# Binder Meets SecB: Changes at a Strand, a Loop and a Helix

The surface this binder covers on its target, the protein-export chaperone SecB from Alistipes, combines an exposed strand, a nearby loop and a helix. SecB keeps newly made proteins from folding before export. Every structure and verdict here is a prediction model's opinion of the interface, not a laboratory measurement.

Target sequence: MTNEIAKFRFAGFSIRKSAIEIKNHNAIAPNMSLNLDLAGEHIVNECRYNLYMKVGVQDKSKSVKANIEVIGYYEFDNDCKEQELSDYFYINAPAILFPYVRAYLATLSTLSGLSNPIMIPTMNLTKFAEQLKENTTAR

Starting binder sequence: MKLIALFRKGEVEAYPAKNDEEEEEVYRKYDKIEEKYPNDEIWIISTNAKKDFTEEEALDFFKNNL

The target strand runs from N31 to D37 and offers backbone hydrogen-bonding groups along its length. Beside it, M119, I120, P121 and M123 form a greasy loop. The helix from K127 to N135 mixes the aromatic F128 with polar and charged residues, and K60 adds a positive charge at the edge. The binder lays its own strand, W43 to N48, along the target strand, while its helix 1 faces K60 and its C-terminal end meets the loop and helix.

## D31H/K50F/F61L

Q: In the binder, D31 on helix 1 forms a salt bridge with target K60. K50, in a loop, hydrogen-bonds to N135 and the backbone of E134, and F61 on helix 2 lies against F128. With D31H/K50F/F61L, is predicted binding tightened or loosened?

A: Loosened, by the look of it, and by a large margin. The model finds no trustworthy placement for the three new side chains, so their contacts can't be read. Losing the charged groups of D31 and K50 may contribute, but the changes can't be separated.

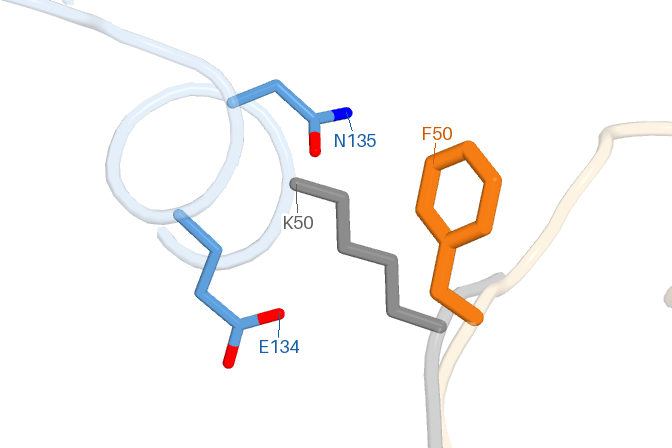
Binder change K50F laid onto the earlier design's pose, with the old side chain gray, the new one orange, and target residues E134 and N135 blue. These views use one predicted model apiece and draw its polar contacts as dashes; the text counts only contacts that most of the models share.

## E34Q/N65L

Q: E34 on helix 1 makes a salt bridge with K60. N65, near the C-terminus, hydrogen-bonds to N124 through both its backbone and its side chain. Is the E34Q/N65L variant a weaker or stronger partner for the target, as modelled?

A: Stronger, it appears, so both changes carry forward. Q34 only grazes N31 and K60, while L65 keeps the backbone bond to N124 and now rests on M123. A greasy side chain probably suits that greasy neighbor, though the pair is tested only together.

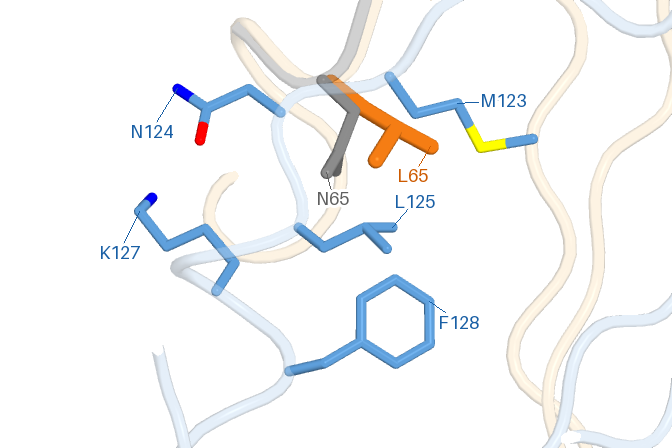
Binder change N65L beside target residues M123, N124, L125, K127 and F128.

## S46H/N48Y

Q: Both residues sit on the binder's central strand. S46 bonds to L34 and L36 through its backbone and to N35 through its side chain; N48 hydrogen-bonds to D37 and lies against it. Would the S46H/N48Y variant hurt the binder's predicted grip on the target?

A: Yes, it would be expected to weaken binding. H46 keeps the backbone bonds and leans on N35 without the former side-chain bond. Y48 keeps only a backbone bond to D37. Lost polar contacts are a plausible cause, but the blame can't be divided.

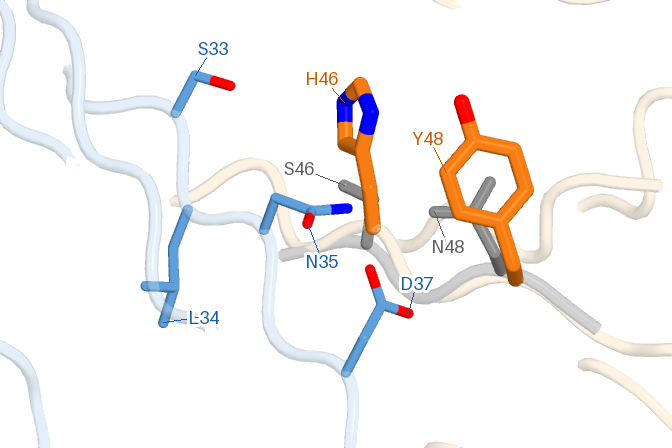
Binder changes S46H and N48Y beside target residues S33, L34, N35 and D37.

## E24R/N64G

Q: E24 on helix 1 has no steady contact with the target, and N64, in the C-terminal loop, makes only a slight one with N124. Would one anticipate the E24R/N64G variant to bind the target less well than the best design so far?

A: No; the predicted binding is better, and both changes are kept. R24 still has no steady contact and G64 still only grazes N124. Nearby, L65 now also rests on K127, and F53 on Q131. The direct contacts of the changed residues don't explain the gain.

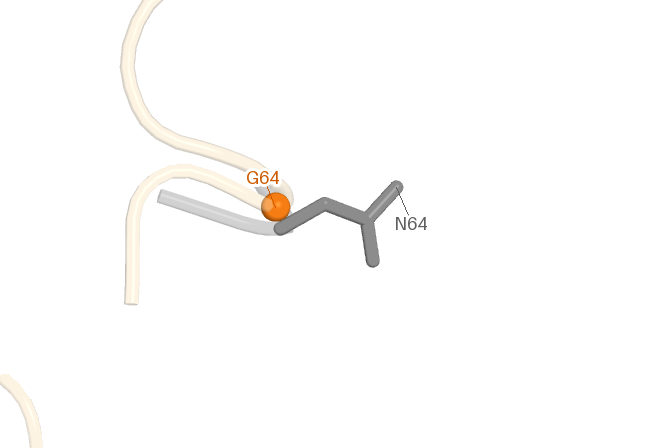
Binder change N64G, with no target residue close enough to be drawn.

## I44K/K51R

Q: I44 on the central strand pairs with M32 and L34 through its backbone and rests against S33. K51, in the following loop, lightly touches Q131 and E134. With I44K/K51R, is predicted binding tightened or loosened?

A: Seemingly neither, so the best design so far stands. K44 keeps all of I44's contacts, and R51 makes light contact with E130 and Q131. The strand pairing uses backbone, which probably lets it survive a change of side chain at 44.

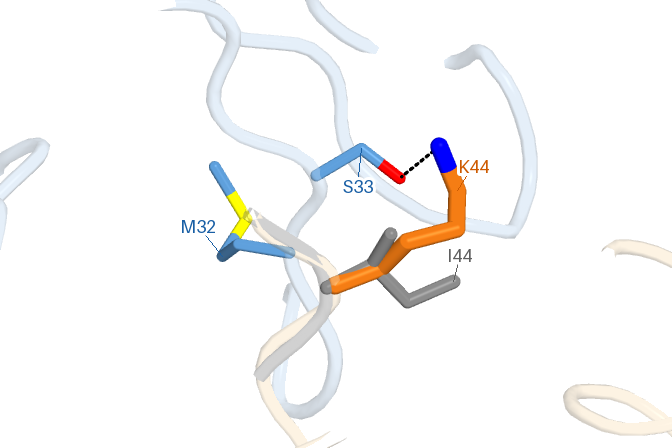
Binder change I44K beside target residues M32 and S33.

## S46F/K51H

Q: S46 again offers its side-chain bond to N35 alongside its backbone pairing with L34 and L36, and K51 its light touch on Q131 and E134. Is the S46F/K51H variant a weaker or stronger partner for the target, as modelled?

A: Weaker, it appears. F46 keeps the strand pairing, rests on L34 and N35, and bonds to N35 through its backbone; H51 gains a hydrogen bond to E134. The loss of S46's polar side chain beside N35 may matter, but the added contacts leave the result only partly explained.

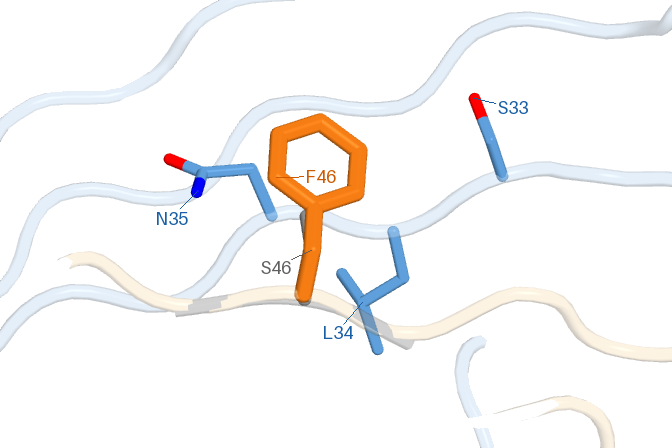
Binder change S46F beside target residues S33, L34 and N35.

## D31E/F53W/F61E

Q: D31 holds its salt bridge with K60, F53 in a loop rests on Q131, and F61 on helix 2 covers F128. Would the D31E/F53W/F61E variant hurt the binder's predicted grip on the target?

A: Yes, it would be expected to weaken binding. E31 only grazes K60, and W53 still rests on Q131. E61 stays against F128 and gains a hydrogen bond to Q131. Putting a charge against aromatic F128 is a likely drawback, though three changes share the result.

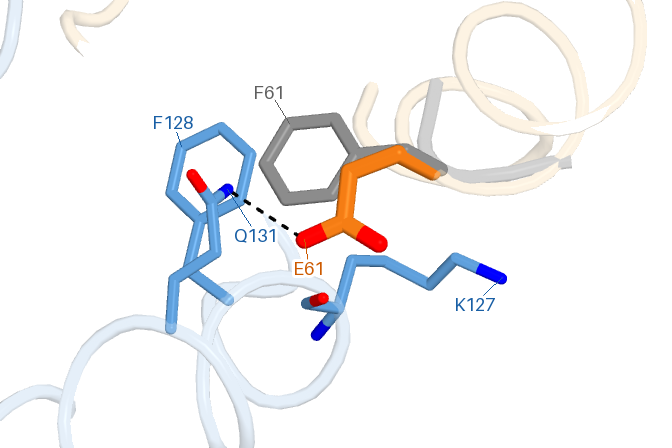
Binder change F61E beside target residues K127, F128 and Q131.

## D40R/I45D

Q: D40, in the loop before the central strand, slightly touches N31. I45, on that strand, nestles against L34 and M123. Would one anticipate the D40R/I45D variant to bind the target less well than the best design so far?

A: Yes, the predicted binding is much weaker. Neither new side chain gets a reliable placement, so no new contacts can be read. A negative charge in place of greasy I45 is a reasonable suspect, but this variant alone can't rule out D40R.

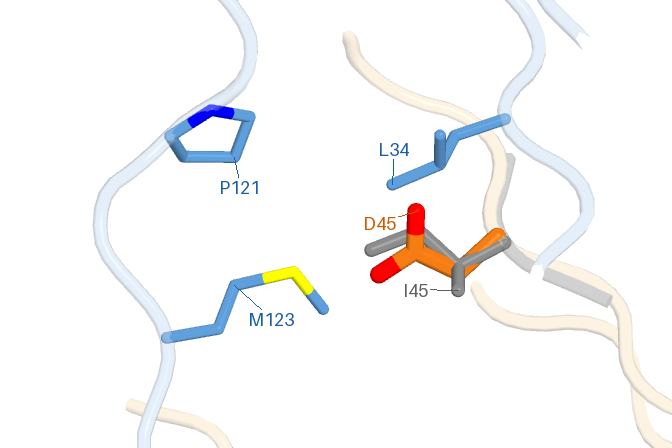
Binder change I45D beside target residues L34, P121 and M123.

## D40R/L66I

Q: D40R returns, now paired with a change at L66, the binder's last residue, which rests on P121. With D40R/L66I, is predicted binding tightened or loosened?

A: Seemingly neither, and the best design so far is unchanged. R40 grazes P30 and N31, while I66 rests on P121 and M123. Swapping one greasy side chain for another probably costs little. D40R is tolerated here, which shifts suspicion for the earlier collapse toward I45D.

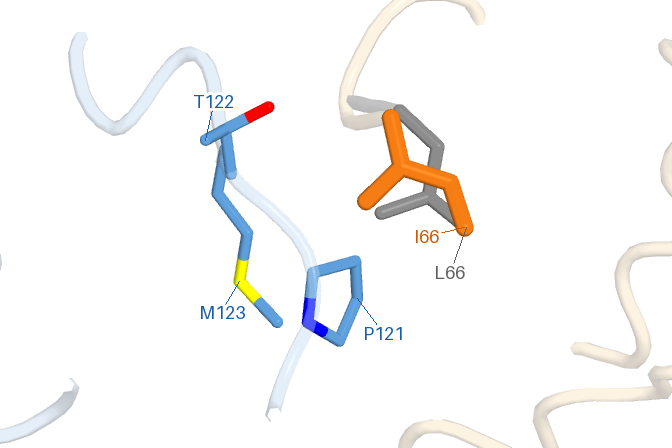
Binder change L66I beside target residues P121, T122 and M123.

## F61I/L65V

Q: F61 lies against F128. L65 rests on M123, K127 and F128 and pairs with N124 through its backbone. Is the F61I/L65V variant a weaker or stronger partner for the target, as modelled?

A: Apparently neither. I61 still meets F128, and V65 keeps every contact of L65. Both replacements remain greasy, which likely explains why little changes.

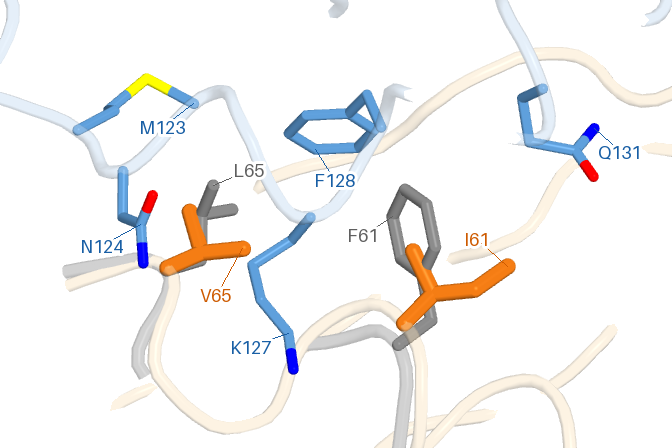
Binder changes L65V and F61I beside target residues M123, N124, K127, F128 and Q131.

## N48Y/L65Q

Q: N48 bonds to D37 through backbone and side chain, and L65 has its greasy contacts with M123, K127 and F128. Would the N48Y/L65Q variant hurt the binder's predicted grip on the target?

A: Yes, it would be expected to weaken binding. Y48 loses the side-chain bond to D37. Q65 keeps its backbone bond to N124 and its contact with F128, but leaves M123 and K127. A polar side chain probably suits this greasy spot less well, though N48Y may share the blame.

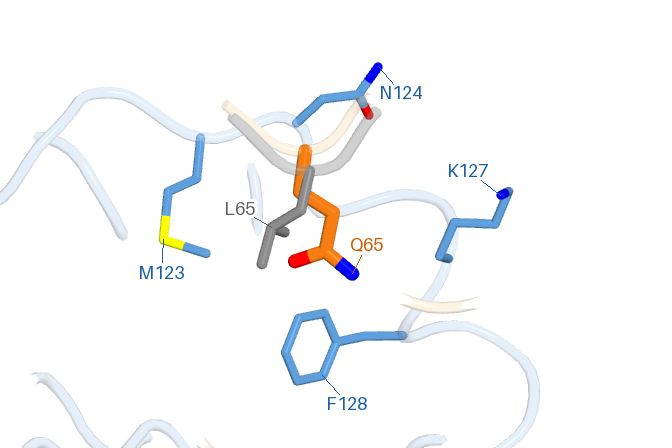
Binder change L65Q beside target residues M123, N124, K127 and F128.

## Y27F/T47V/F61I

Q: Y27 on helix 1 slightly touches S33. T47, on the central strand, uses its side chain to bond to D37 and the backbone of L36, and also rests on F128, as F61 does. Would one anticipate the Y27F/T47V/F61I variant to bind the target less well than the best design so far?

A: Yes, the predicted binding is weaker. F27 has no steady contact, V47 keeps only F128, and I61 still meets F128. Valine can't make threonine's side-chain hydrogen bonds, a likely cost. F61I is tolerated in an earlier pairing, but Y27F remains a possible contributor.

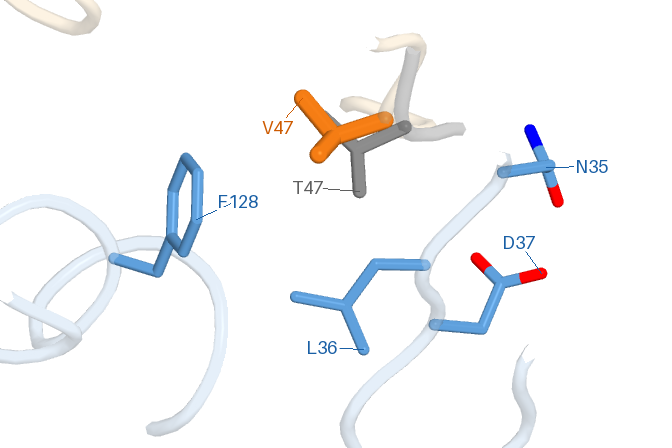
Binder change T47V beside target residues N35, L36, D37 and F128.

## E13T/D31E/S46T

Q: E13, on strand 2, has no steady target contact. D31 holds its salt bridge with K60, and S46 its side-chain bond to N35 and backbone pairing with L34 and L36. With E13T/D31E/S46T, is predicted binding tightened or loosened?

A: Tightened, by the look of it, so all three changes carry forward. T13 still has no steady contact and E31 only grazes K60. T46 keeps all of S46's bonds and adds a backbone bond to N35. Threonine preserves the hydroxyl, which plausibly helps, but the gain belongs to the set.

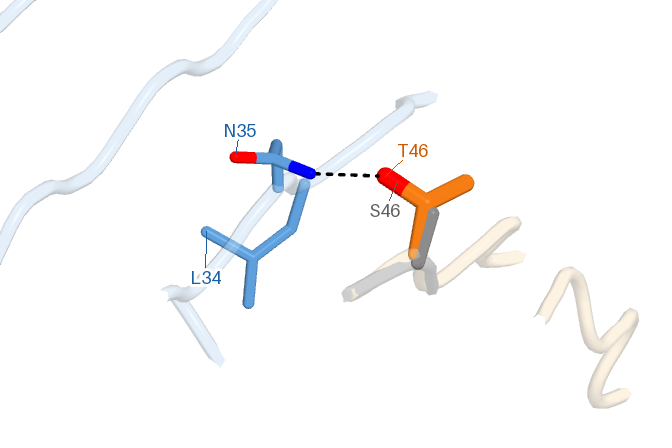
Binder change S46T beside target residues L34 and N35.

## P38A/G64P

Q: P38, in the loop before the central strand, lightly touches P30, and G64 lightly touches N124. Is the P38A/G64P variant a weaker or stronger partner for the target, as modelled?

A: Apparently neither; the best design so far remains. A38 still grazes P30, while P64 now rests on K127. Around them, backbone bonds from D60 and K63 to K127 disappear as F61 gains contacts with K127 and Q131. These gains and losses may offset one another.

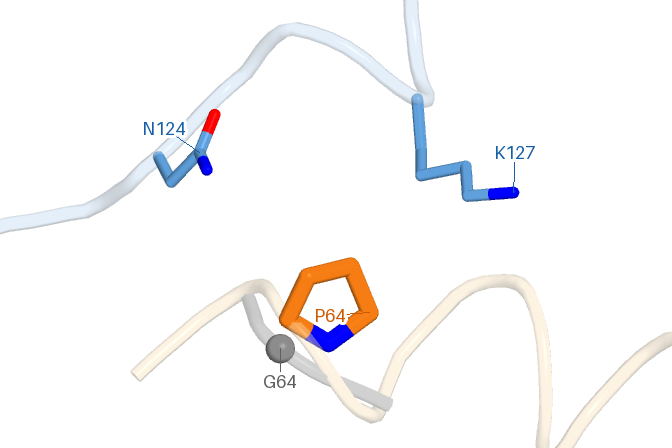
Binder change G64P beside target residues N124 and K127.

## W43F/K50Q

Q: W43, on the central strand, spreads over M32, S33, L34, I120 and P121. K50's side chain bonds to the backbone of E134. Would the W43F/K50Q variant hurt the binder's predicted grip on the target?

A: Yes, it would be expected to weaken binding. F43 rests on P121 alone, and Q50 only skims Q131, E134 and N135. Phenylalanine is smaller than tryptophan and probably covers less greasy surface, though the loss of K50's bond may add to the cost.

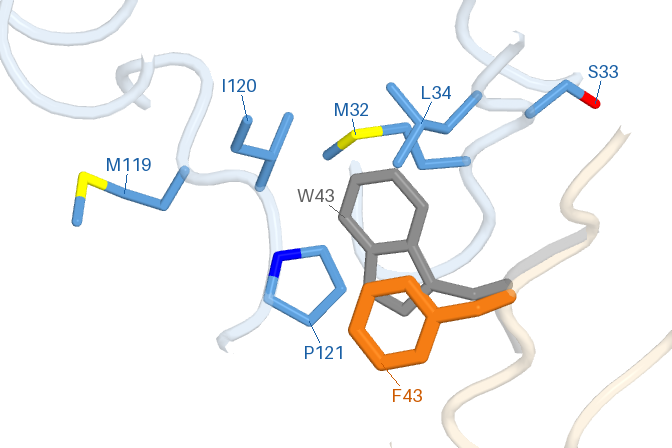
Binder change W43F beside target residues M32, S33, L34, M119, I120 and P121.

## I44W/A49Y

Q: I44 pairs with M32 and L34 through its backbone and rests on S33; A49, further along the strand, slightly touches Q131. Would one anticipate the I44W/A49Y variant to bind the target less well than the best design so far?

A: Yes, the predicted binding is far weaker. Yet W44 keeps I44's contacts, and Y49 rests on Q131 and bonds to its backbone. W43 loses S33 and F53 loses Q131, but these contacts don't account for so large a drop.

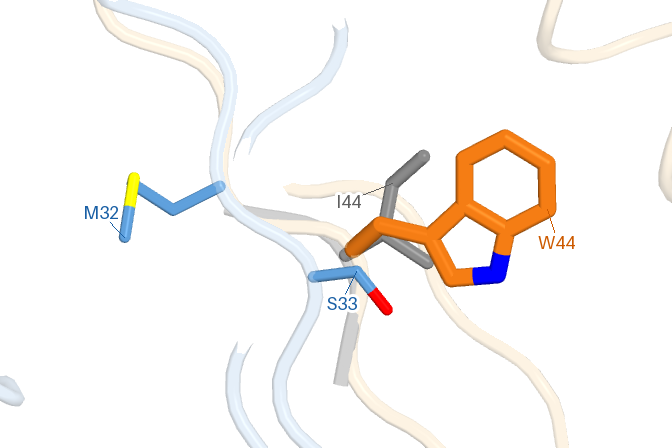
Binder change I44W beside target residues M32 and S33.

## The design that remains

The overall best is the E13T/D31E/S46T variant, which also carries E34Q, N65L, E24R and N64G. It is predicted to bind far better than the starting design.

Final binder sequence: MKLIALFRKGEVTAYPAKNDEEEREVYRKYEKIQEKYPNDEIWIITTNAKKDFTEEEALDFFKGLL

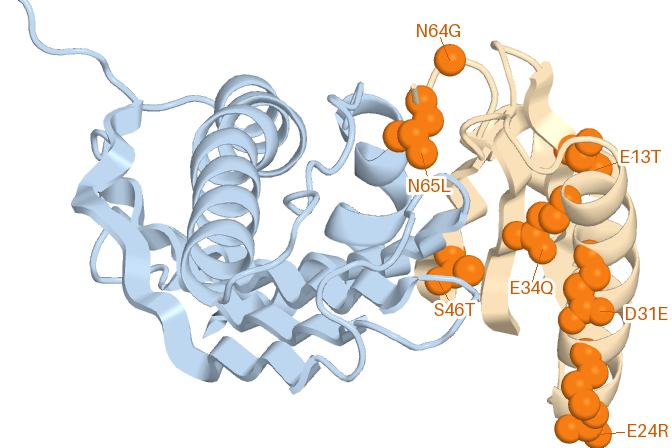
The whole final complex, with the target pale blue, the binder pale orange, and side chains that differ from the start shown as orange spheres.

## What this target wants from a binder

The predictions favor a binder strand paired with target residues M32 to D37. W43 gives broad aromatic cover over the strand and the greasy loop, and I45 looks best kept greasy, with a negative charge there the likely thing to avoid. At 46, a small hydroxyl side chain seems to suit N35; histidine and phenylalanine appear only in variants predicted to be weaker. T47 and N48 supply polar contacts to L36 and D37, and both look worth keeping, though their replacements are always tested in company.

Toward the C-terminus, positions 61, 65 and 66 favor greasy side chains near F128, M123 and P121. Isoleucine at 61, valine at 65 and isoleucine at 66 are each tolerated in at least one pairing, while glutamate at 61 and glutamine at 65 appear in variants predicted to be weaker. K50's bond to the helix looks useful but is never isolated. A salt bridge to K60 seems dispensable, since the final design does without one. At 44, lysine is tolerated, but tryptophan alongside A49Y calls for caution.